Engineer: The target is a bacterial rubrerythrin diiron-binding domain-containing protein: MDIAHFSGREILQIAIQIEKNGIEFYTAAGKAAKSDKVKDLFSFLVDEEKKHIGTFEGMMKALTDERLSGKYDPYLEEEAMYIKALSDSRVFTKPGGGKRLSSSAQAAEDVLRVAMDMEKDSILFYYEMLKATKEQDKHAVEDVISEEKKHFVKLQTLYKEFTSQEQGIE

The starting design is a 79-residue minibinder: DPKELIEKLIQIIDAIPLLMERAKKRFDRLMKLLDKNGDDDESKALKKIAKKHYKKQQKLYERFKKLVKRKLKKAKKES

The two are predicted to dock like this:
Amino acid sequence: MDIAHFSGREILQIAIQIEKNGIEFYTAAGKAAKSDKVKDLFSFLVDEEKKHIGTFEGMMKALTDERLSGKYDPYLEEEAMYIKALSDSRVFTKPGGGKRLSSSAQAAEDVLRVAMDMEKDSILFYYEMLKATKEQDKHAVEDVISEEKKHFVKLQTLYKEFTSQEQGIE
Amino acid sequence: DPKELIEKLIQIIDAIPLLMERAKKRFDRLMKLLDKNGDDDESKALKKIAKKHYKKQQKLYERFKKLVKRKLKKAKKES
């Protein structure tokens, strides 16, 4: 019965709420930061989350207006990039990696580690929900997963750049 | 068909406590790391912000758990 399955609208509403919570977090963290570099980092993260909300809102409107998807399947390349990012992030989750950073830079690094871990959990969450999503709406959940995988790769790139800049000062 | 959906919904319900525990461990780790950075205003503000975000995340998981349980009840009623 369709009422027992997840609809694409339900999934997108959850995804939008998660992004809004992230915006609140990054906005407040940026206001609290003393370093312009750290402020810029959090401002970039806010802008990225806003882009994701816009994408998800567009997907939701498409579901409301019509149930059509022209689709191509870029998931193979995306999956390879995601798998590599997962492998690399195992190094980032261990305490004591790299040289000591300033107090402000270390706090920002710690927040970035948490953000990457949250993205991994969100992707796992959406994969579980996909299995119980209405067939006609599965493509929307797959697109959410694709966007979250892209975001994880961007976070990891940003993390590497941020830590490289701070360590290279020495 | 309906039996398969029931199994998937049960799997999702069983996964939620695991995600909530991962979020708690992540939050506890962040708090410990911020404590090591000292007691400056930035670290104190980040701890407060992280606590607020963690509470919202837990609430979101609780609301989602209720939604999945309602869907499971409907699926069982139809099977």

Where does it sit?

Analyst: Its two helices cover a largely helical face of the target, where nonpolar residues such as Phe6, Ile14, Phe25, Met118 and Phe125 lie beside acidic ones such as Asp110, Asp117 and Asp121. All structures and binding effects here are predicted, and none is an experimental measurement. Each variant is compared with the best design so far, the parent sequence.

Engineer: What does E42R/K56G do?

Analyst: Computed binding goes down sharply, and no reliable pose emerges. In the parent, binder Glu42 hydrogen-bonds to target Ser104, and binder Lys56 forms a salt bridge with target Glu24. Reversing the first charge and replacing the second with glycine, which destabilizes helices, could each be costly.

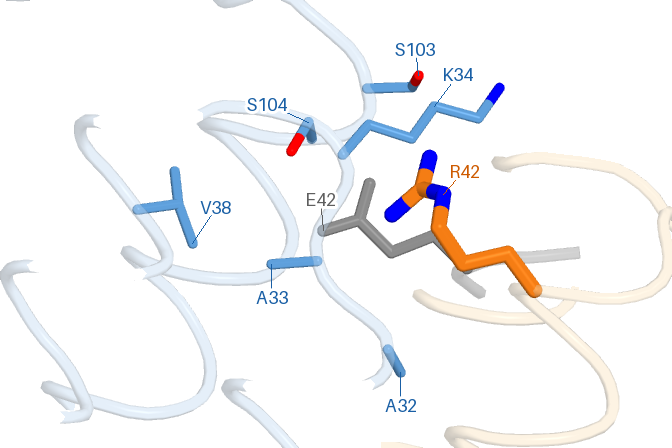
E42R near target Ala33, Lys34 and Ser104, with the old side chain gray, the new one orange and target residues blue. Each close-up shows one of several predicted models, with close polar atoms joined by dashes; some don't hold up in repeat predictions, and the text doesn't count them.

Engineer: And L33A/F64Y?

Analyst: Computed binding goes up greatly, and this becomes the parent sequence. Binder Ala33 still touches target Asp110 with less bulk. Binder Tyr64 keeps the phenylalanine's packing on target Ile14 and Phe125 but leaves Phe6 and Met129. Elsewhere, binder Ile16 reaches target Phe125, while binder Asn37 and Glu42 gain hydrogen bonds to the target backbone at Ser103 and Lys34. The helices may seat better, though neither substitution can take sole credit.

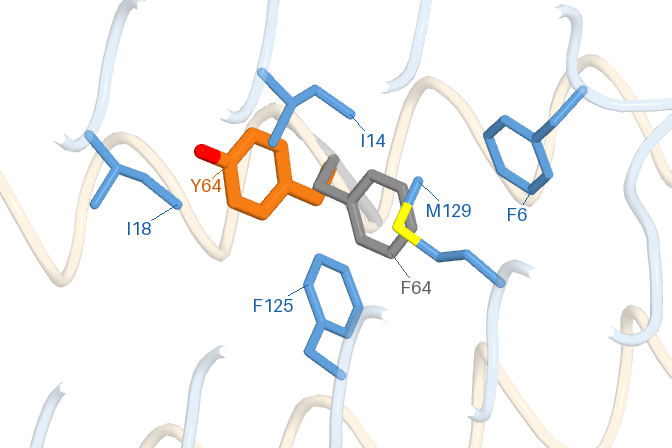
F64Y among target Phe6, Ile14, Phe125 and Met129.

Engineer: How does E42Q/A75G fare?

Analyst: It is expected to hurt badly. Binder Gln42 keeps the hydrogen bonds to target Lys34 and Ser104 but stops packing on Lys34, and binder Asn37 loses its backbone bond. Binder position 75 only grazes target Ala4 either way. These changes seem small for such a loss, so the missing charge or a glycine-loosened helix may matter.

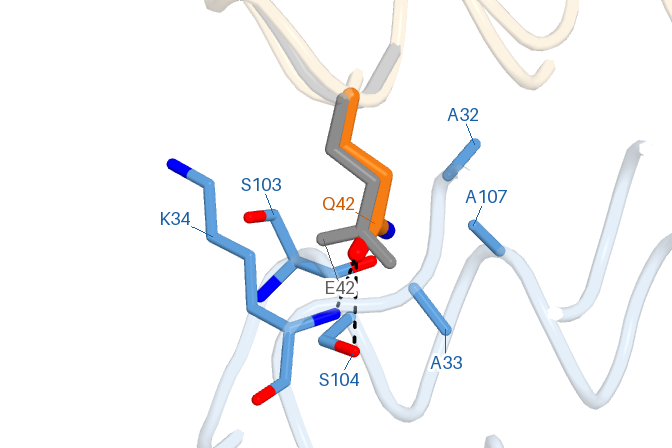
E42Q beside target Ala33, Lys34 and Ser104.

Engineer: What about R22Q/R26W/S43K?

Analyst: Computed binding goes down a long way. Both binder arginines form salt bridges with target Asp117 and Asp121, whereas glutamine and tryptophan keep only the packing. Binder Lys43 gains a hydrogen bond to target Ser103's backbone, and binder Arg29 picks up Asp117, apparently without compensating. This acidic patch probably needs the positive charges.

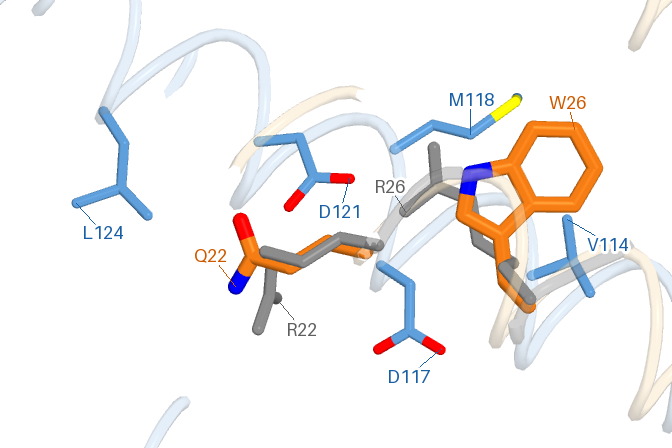
R26W and R22Q facing target Val114, Asp117, Met118 and Asp121.

Engineer: What happens with L5W/K74V?

Analyst: The pair is expected to hurt. Binder Trp5 gains a hydrogen bond to target His5 but gives up the leucine's contact with Ala4, and binder Leu9 comes off target Ala132. Binder Val74 touches target Ile3, as lysine does. The large indole may crowd its neighborhood, and valine is a poor helix former.

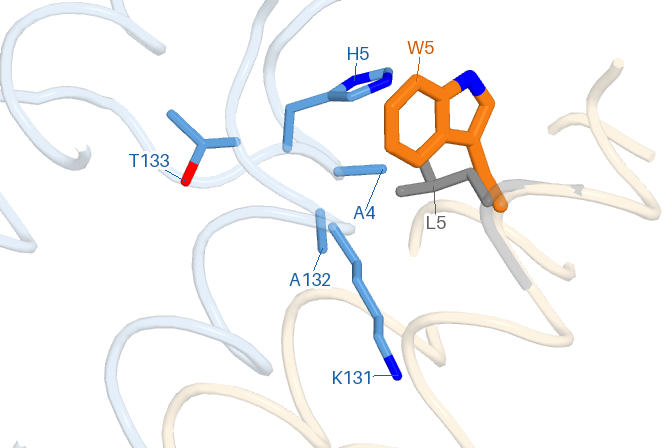
L5W near target Ala4, His5 and Ala132.

Engineer: And R29Y/A75I?

Analyst: Computed binding stays about level, so the parent sequence stands. Where binder Arg29 only brushes target Asp117, tyrosine hydrogen-bonds to Asp110 and Arg113 and packs on Val114. Binder Ile75 reaches target Met1 and Ala4. Losses may offset this: binder Leu9 leaves target Ala132, and binder Glu42 loses its bond to target Lys34.

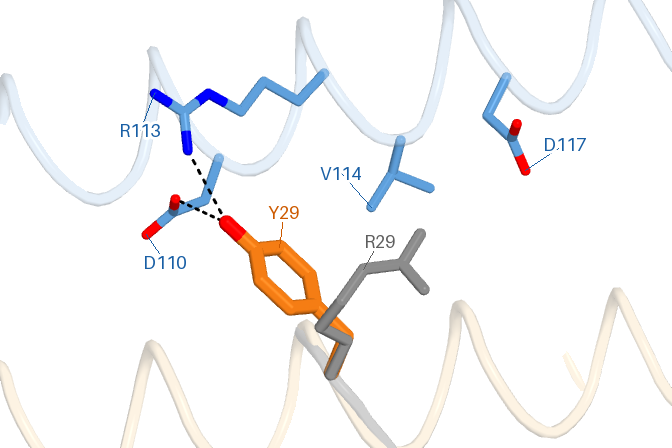
R29Y beside target Asp110, Arg113, Val114 and Asp117.

Engineer: What does A33M/Q57M give?

Analyst: It is expected to hurt considerably. Binder Met33 touches target Asp110 just as alanine does, and binder position 57 remains marginal. However, target Asp117 loses its salt bridges to binder Arg22 and Arg26, pairing with Arg29 instead. Extra bulk at 33 may shift the first helix, although Met57 could contribute.

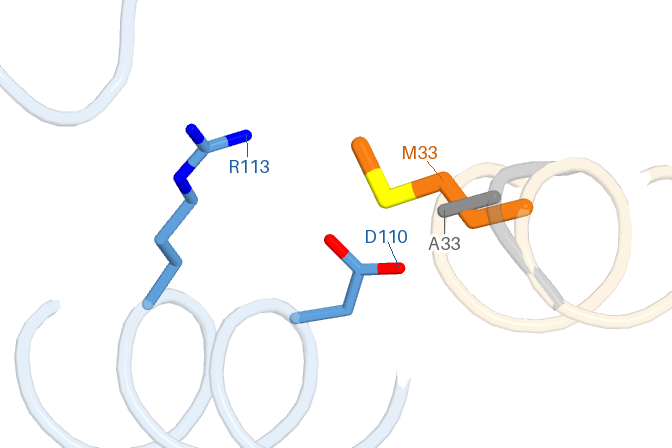
A33M next to target Asp110 and Arg113.

Engineer: How about K8D/E78M?

Analyst: Computed binding goes up, and both substitutions enter the parent sequence. Binder position 8 lies against target Lys131, so aspartate replaces a like charge with an opposite one, though no salt bridge appears. Binder Met78 grazes target Ala4 and removes the glutamate's negative charge from beside target Asp2. Binder Gln11 also gains a hydrogen bond to target Lys131. Relief of repulsion at either end is a plausible explanation.

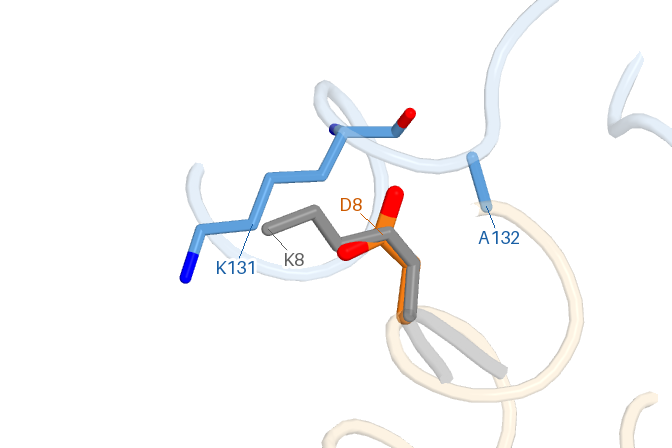
K8D near target Lys131 and Ala132.

Engineer: What is the effect of D8M/Q11H/Q57R?

Analyst: Computed binding goes down steeply. Binder Met8 still touches target Lys131 but lacks the complementary charge, and binder His11 hydrogen-bonds to target Glu128 instead of Lys131. Binder Arg57 gains a bond to target Asn21. Meanwhile, binder Leu9 and Ile12 lose packing on target Ala132 and Met129, and binder Arg22 loses target Asp117. The new hydrogen bonds seem a poor exchange.

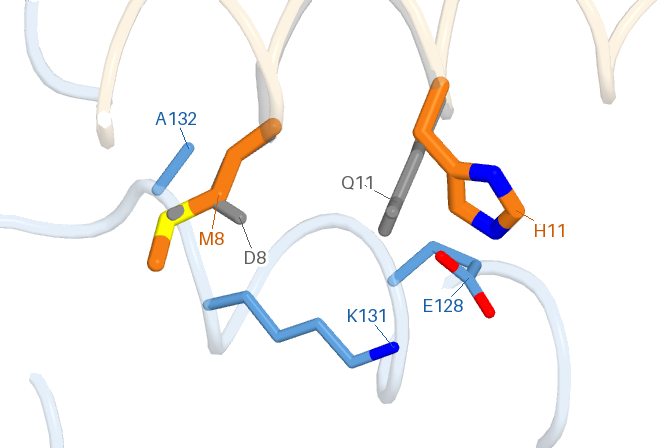
D8M and Q11H near target Glu128, Lys131 and Ala132.

Engineer: And A15L/N37Q/I49V?

Analyst: Predicted binding hardly moves, and none is kept. Binder Leu15 reaches target Phe125 and Glu128, where alanine makes no steady contact. Binder Gln37 loses the asparagine's hydrogen bond to target Ser103's backbone, while binder Val49 retains the isoleucine's contacts with target Phe25 and Ala28. A gain and a loss may cancel.

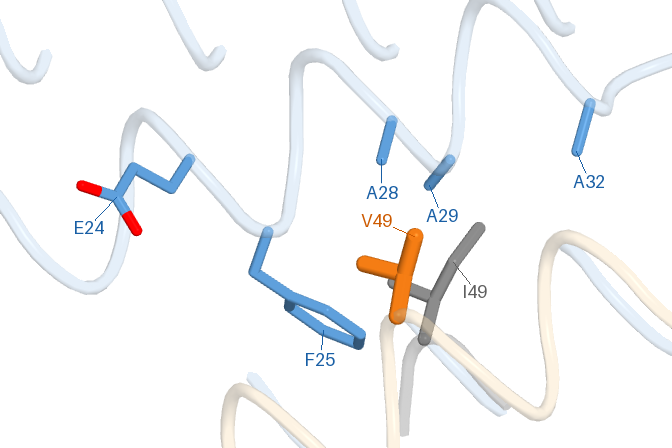
I49V against target Phe25 and Ala28.

Engineer: What comes of R22Q/L34V/L46E?

Analyst: These are expected to hurt severely, and the binder's placement becomes uncertain. In the parent, binder Arg22 pairs with target Asp117 and Asp121, while binder Leu34 and Leu46 rest on target Ala107 and Ala29. The variant removes a positive charge, shortens one leucine and puts an acid against a nonpolar surface. Any of those could be responsible.

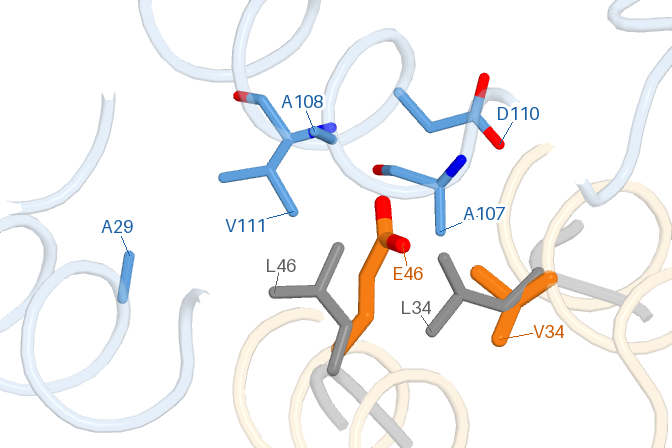
L46E and L34V near target Ala29, Ala107 and Val111.

Engineer: How does A33K/L60F compare?

Analyst: Computed binding goes down substantially. Binder Lys33 gains a salt bridge with target Asp110, and binder Phe60 trades the leucine's contact with target Gln17 for Ile14, Ile18 and Phe125. Yet binder Ile12, Ile16 and Leu34 lose packing on target Met129, Phe125 and Ala107. The larger side chains may prop the first helix away, so attractive local contacts can mislead.

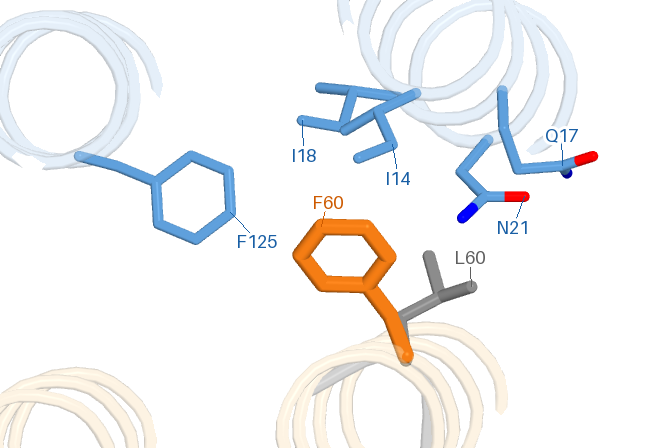
L60F among target Ile14, Gln17, Ile18 and Phe125.

Engineer: What about L9V/L30K?

Analyst: A large drop in binding is predicted, with no dependable pose. In the parent, binder Leu9 packs on target Ala132, and binder Leu30 on target Asp110 and Val114. Lysine might suit the aspartate, but burying its charge against the valine would be costly. The shortening at 9 may also matter.

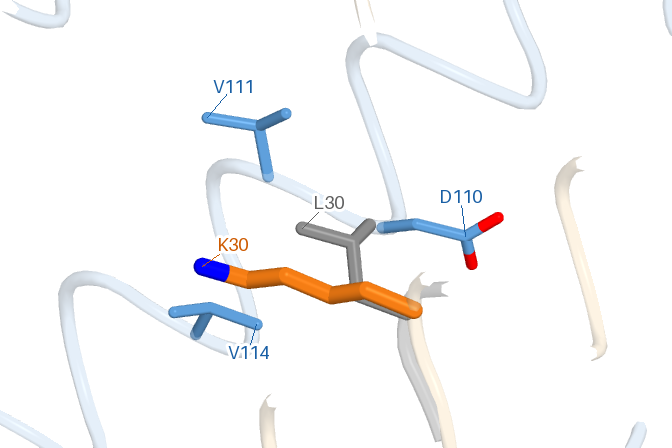
L30K near target Asp110, Val111 and Val114, with the variant laid onto the earlier design's pose.

Engineer: And L9V/Q11L?

Analyst: This is expected to hurt heavily too. Binder Val9 scarcely reaches target Ala132, and binder Leu11 only skims target Glu128, giving up the glutamine's hydrogen bond to Lys131. Both variants with Val9 fare poorly, suggesting that leucine's reach matters, though the substitution never appears alone.

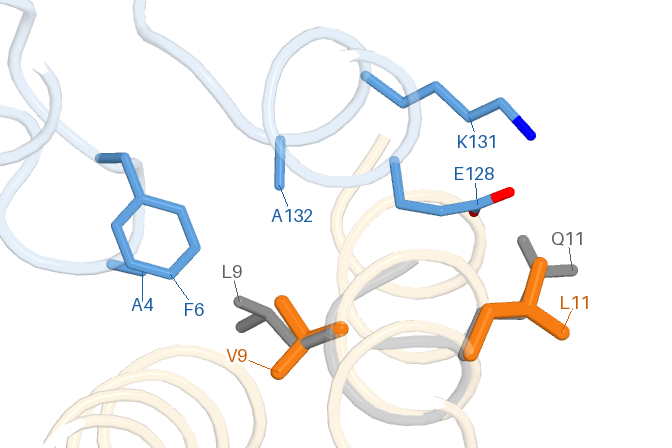
L9V and Q11L near target Glu128, Lys131 and Ala132.

Engineer: What does A15L/H53F/K74I do?

Analyst: It is expected to help, and it becomes the parent sequence. Binder Leu15 packs on target Leu124, Phe125 and Glu128, out of alanine's reach. Binder Phe53 keeps the histidine's contacts with target Asn21, Phe25 and Met118, and its nonpolar ring probably suits the latter two better. Binder Ile74 adds target Ala4 to the lysine's Ile3 contact. Binder Gln11 loses its bond to target Lys131, which therefore seems dispensable. Since A15L also occurs in a neutral variant, its own share is unclear.

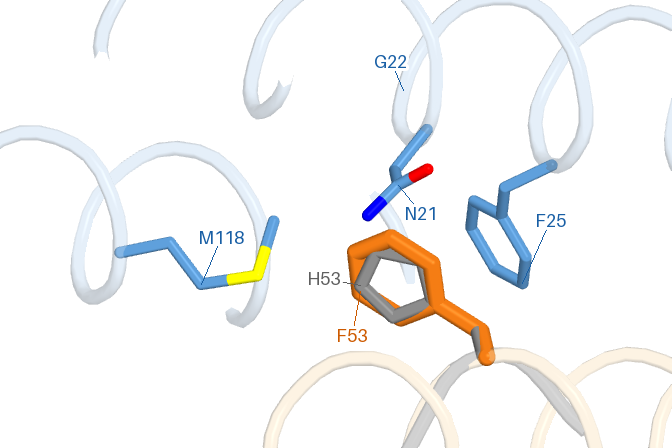
H53F among target Asn21, Phe25 and Met118.

Engineer: And L46F/K56N?

Analyst: Computed binding is essentially unchanged, so neither is adopted. Binder Phe46 extends the leucine's contact with target Ala29 to Ala33, Phe42 and Ala107. Binder Asn56 exchanges the salt bridge with target Glu24 for hydrogen bonds to Asn21 and Glu24. Either the effects balance or both are small.

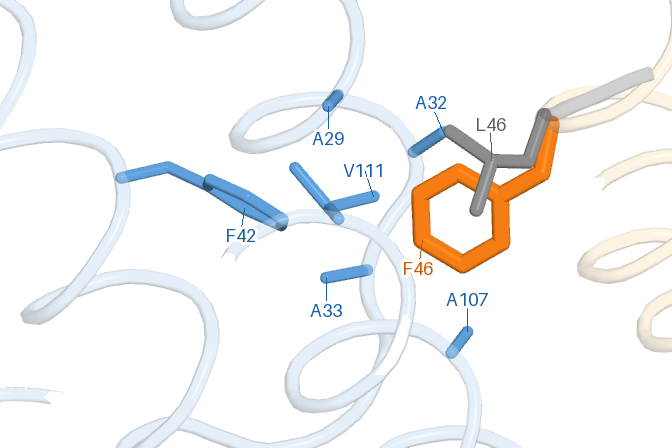
L46F among target Ala29, Ala33, Phe42 and Ala107.

Engineer: Which design is best overall?

Analyst: The one carrying K8D/A15L/L33A/H53F/F64Y/K74I/E78M, with a confidently modelled interface and far better predicted binding than the start: DPKELIEDLIQIIDLIPLLMERAKKRFDRLMKALDKNGDDDESKALKKIAKKFYKKQQKLYERYKKLVKRKLKIAKKMS

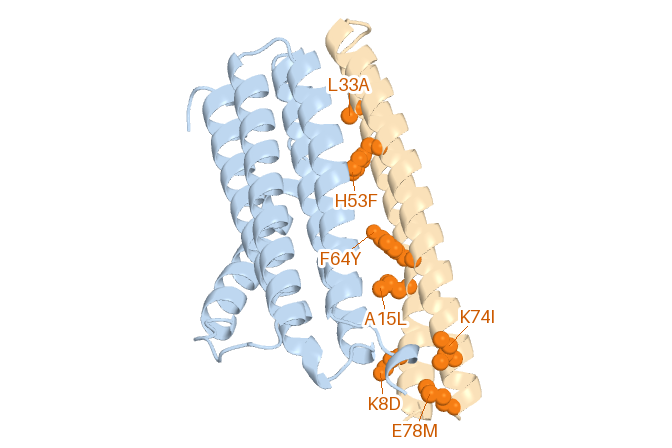
The whole final complex, with the target pale blue, the binder pale orange and side chains that differ from the start as orange spheres.

Engineer: What does this target want from a binder?

Analyst: The predictions favor nonpolar coverage of its hydrophobic face: binder Leu15, Ile16, Leu19 and Tyr64 around target Phe125, Phe53 against Phe25 and Met118, and leucines at binder positions 9, 30, 34 and 46. Binder Ile74 and Met78 cover the target's N-terminus.

They also favor matched charges, with binder Arg22 and Arg26 facing target Asp117 and Asp121, binder Asp8 near target Lys131, and no acid near target Asp2. Binder Glu42 and Lys71 supply hydrogen bonds to the target backbone toward opposite ends of the site.

Because substitutions come in groups, individual preferences remain inferences. The predictions favor keeping binder position 33 small and avoiding glycine in the helices, charges at 30 or 46, a shorter side chain at 9, and bulky additions that gain local contacts at the expense of packing elsewhere.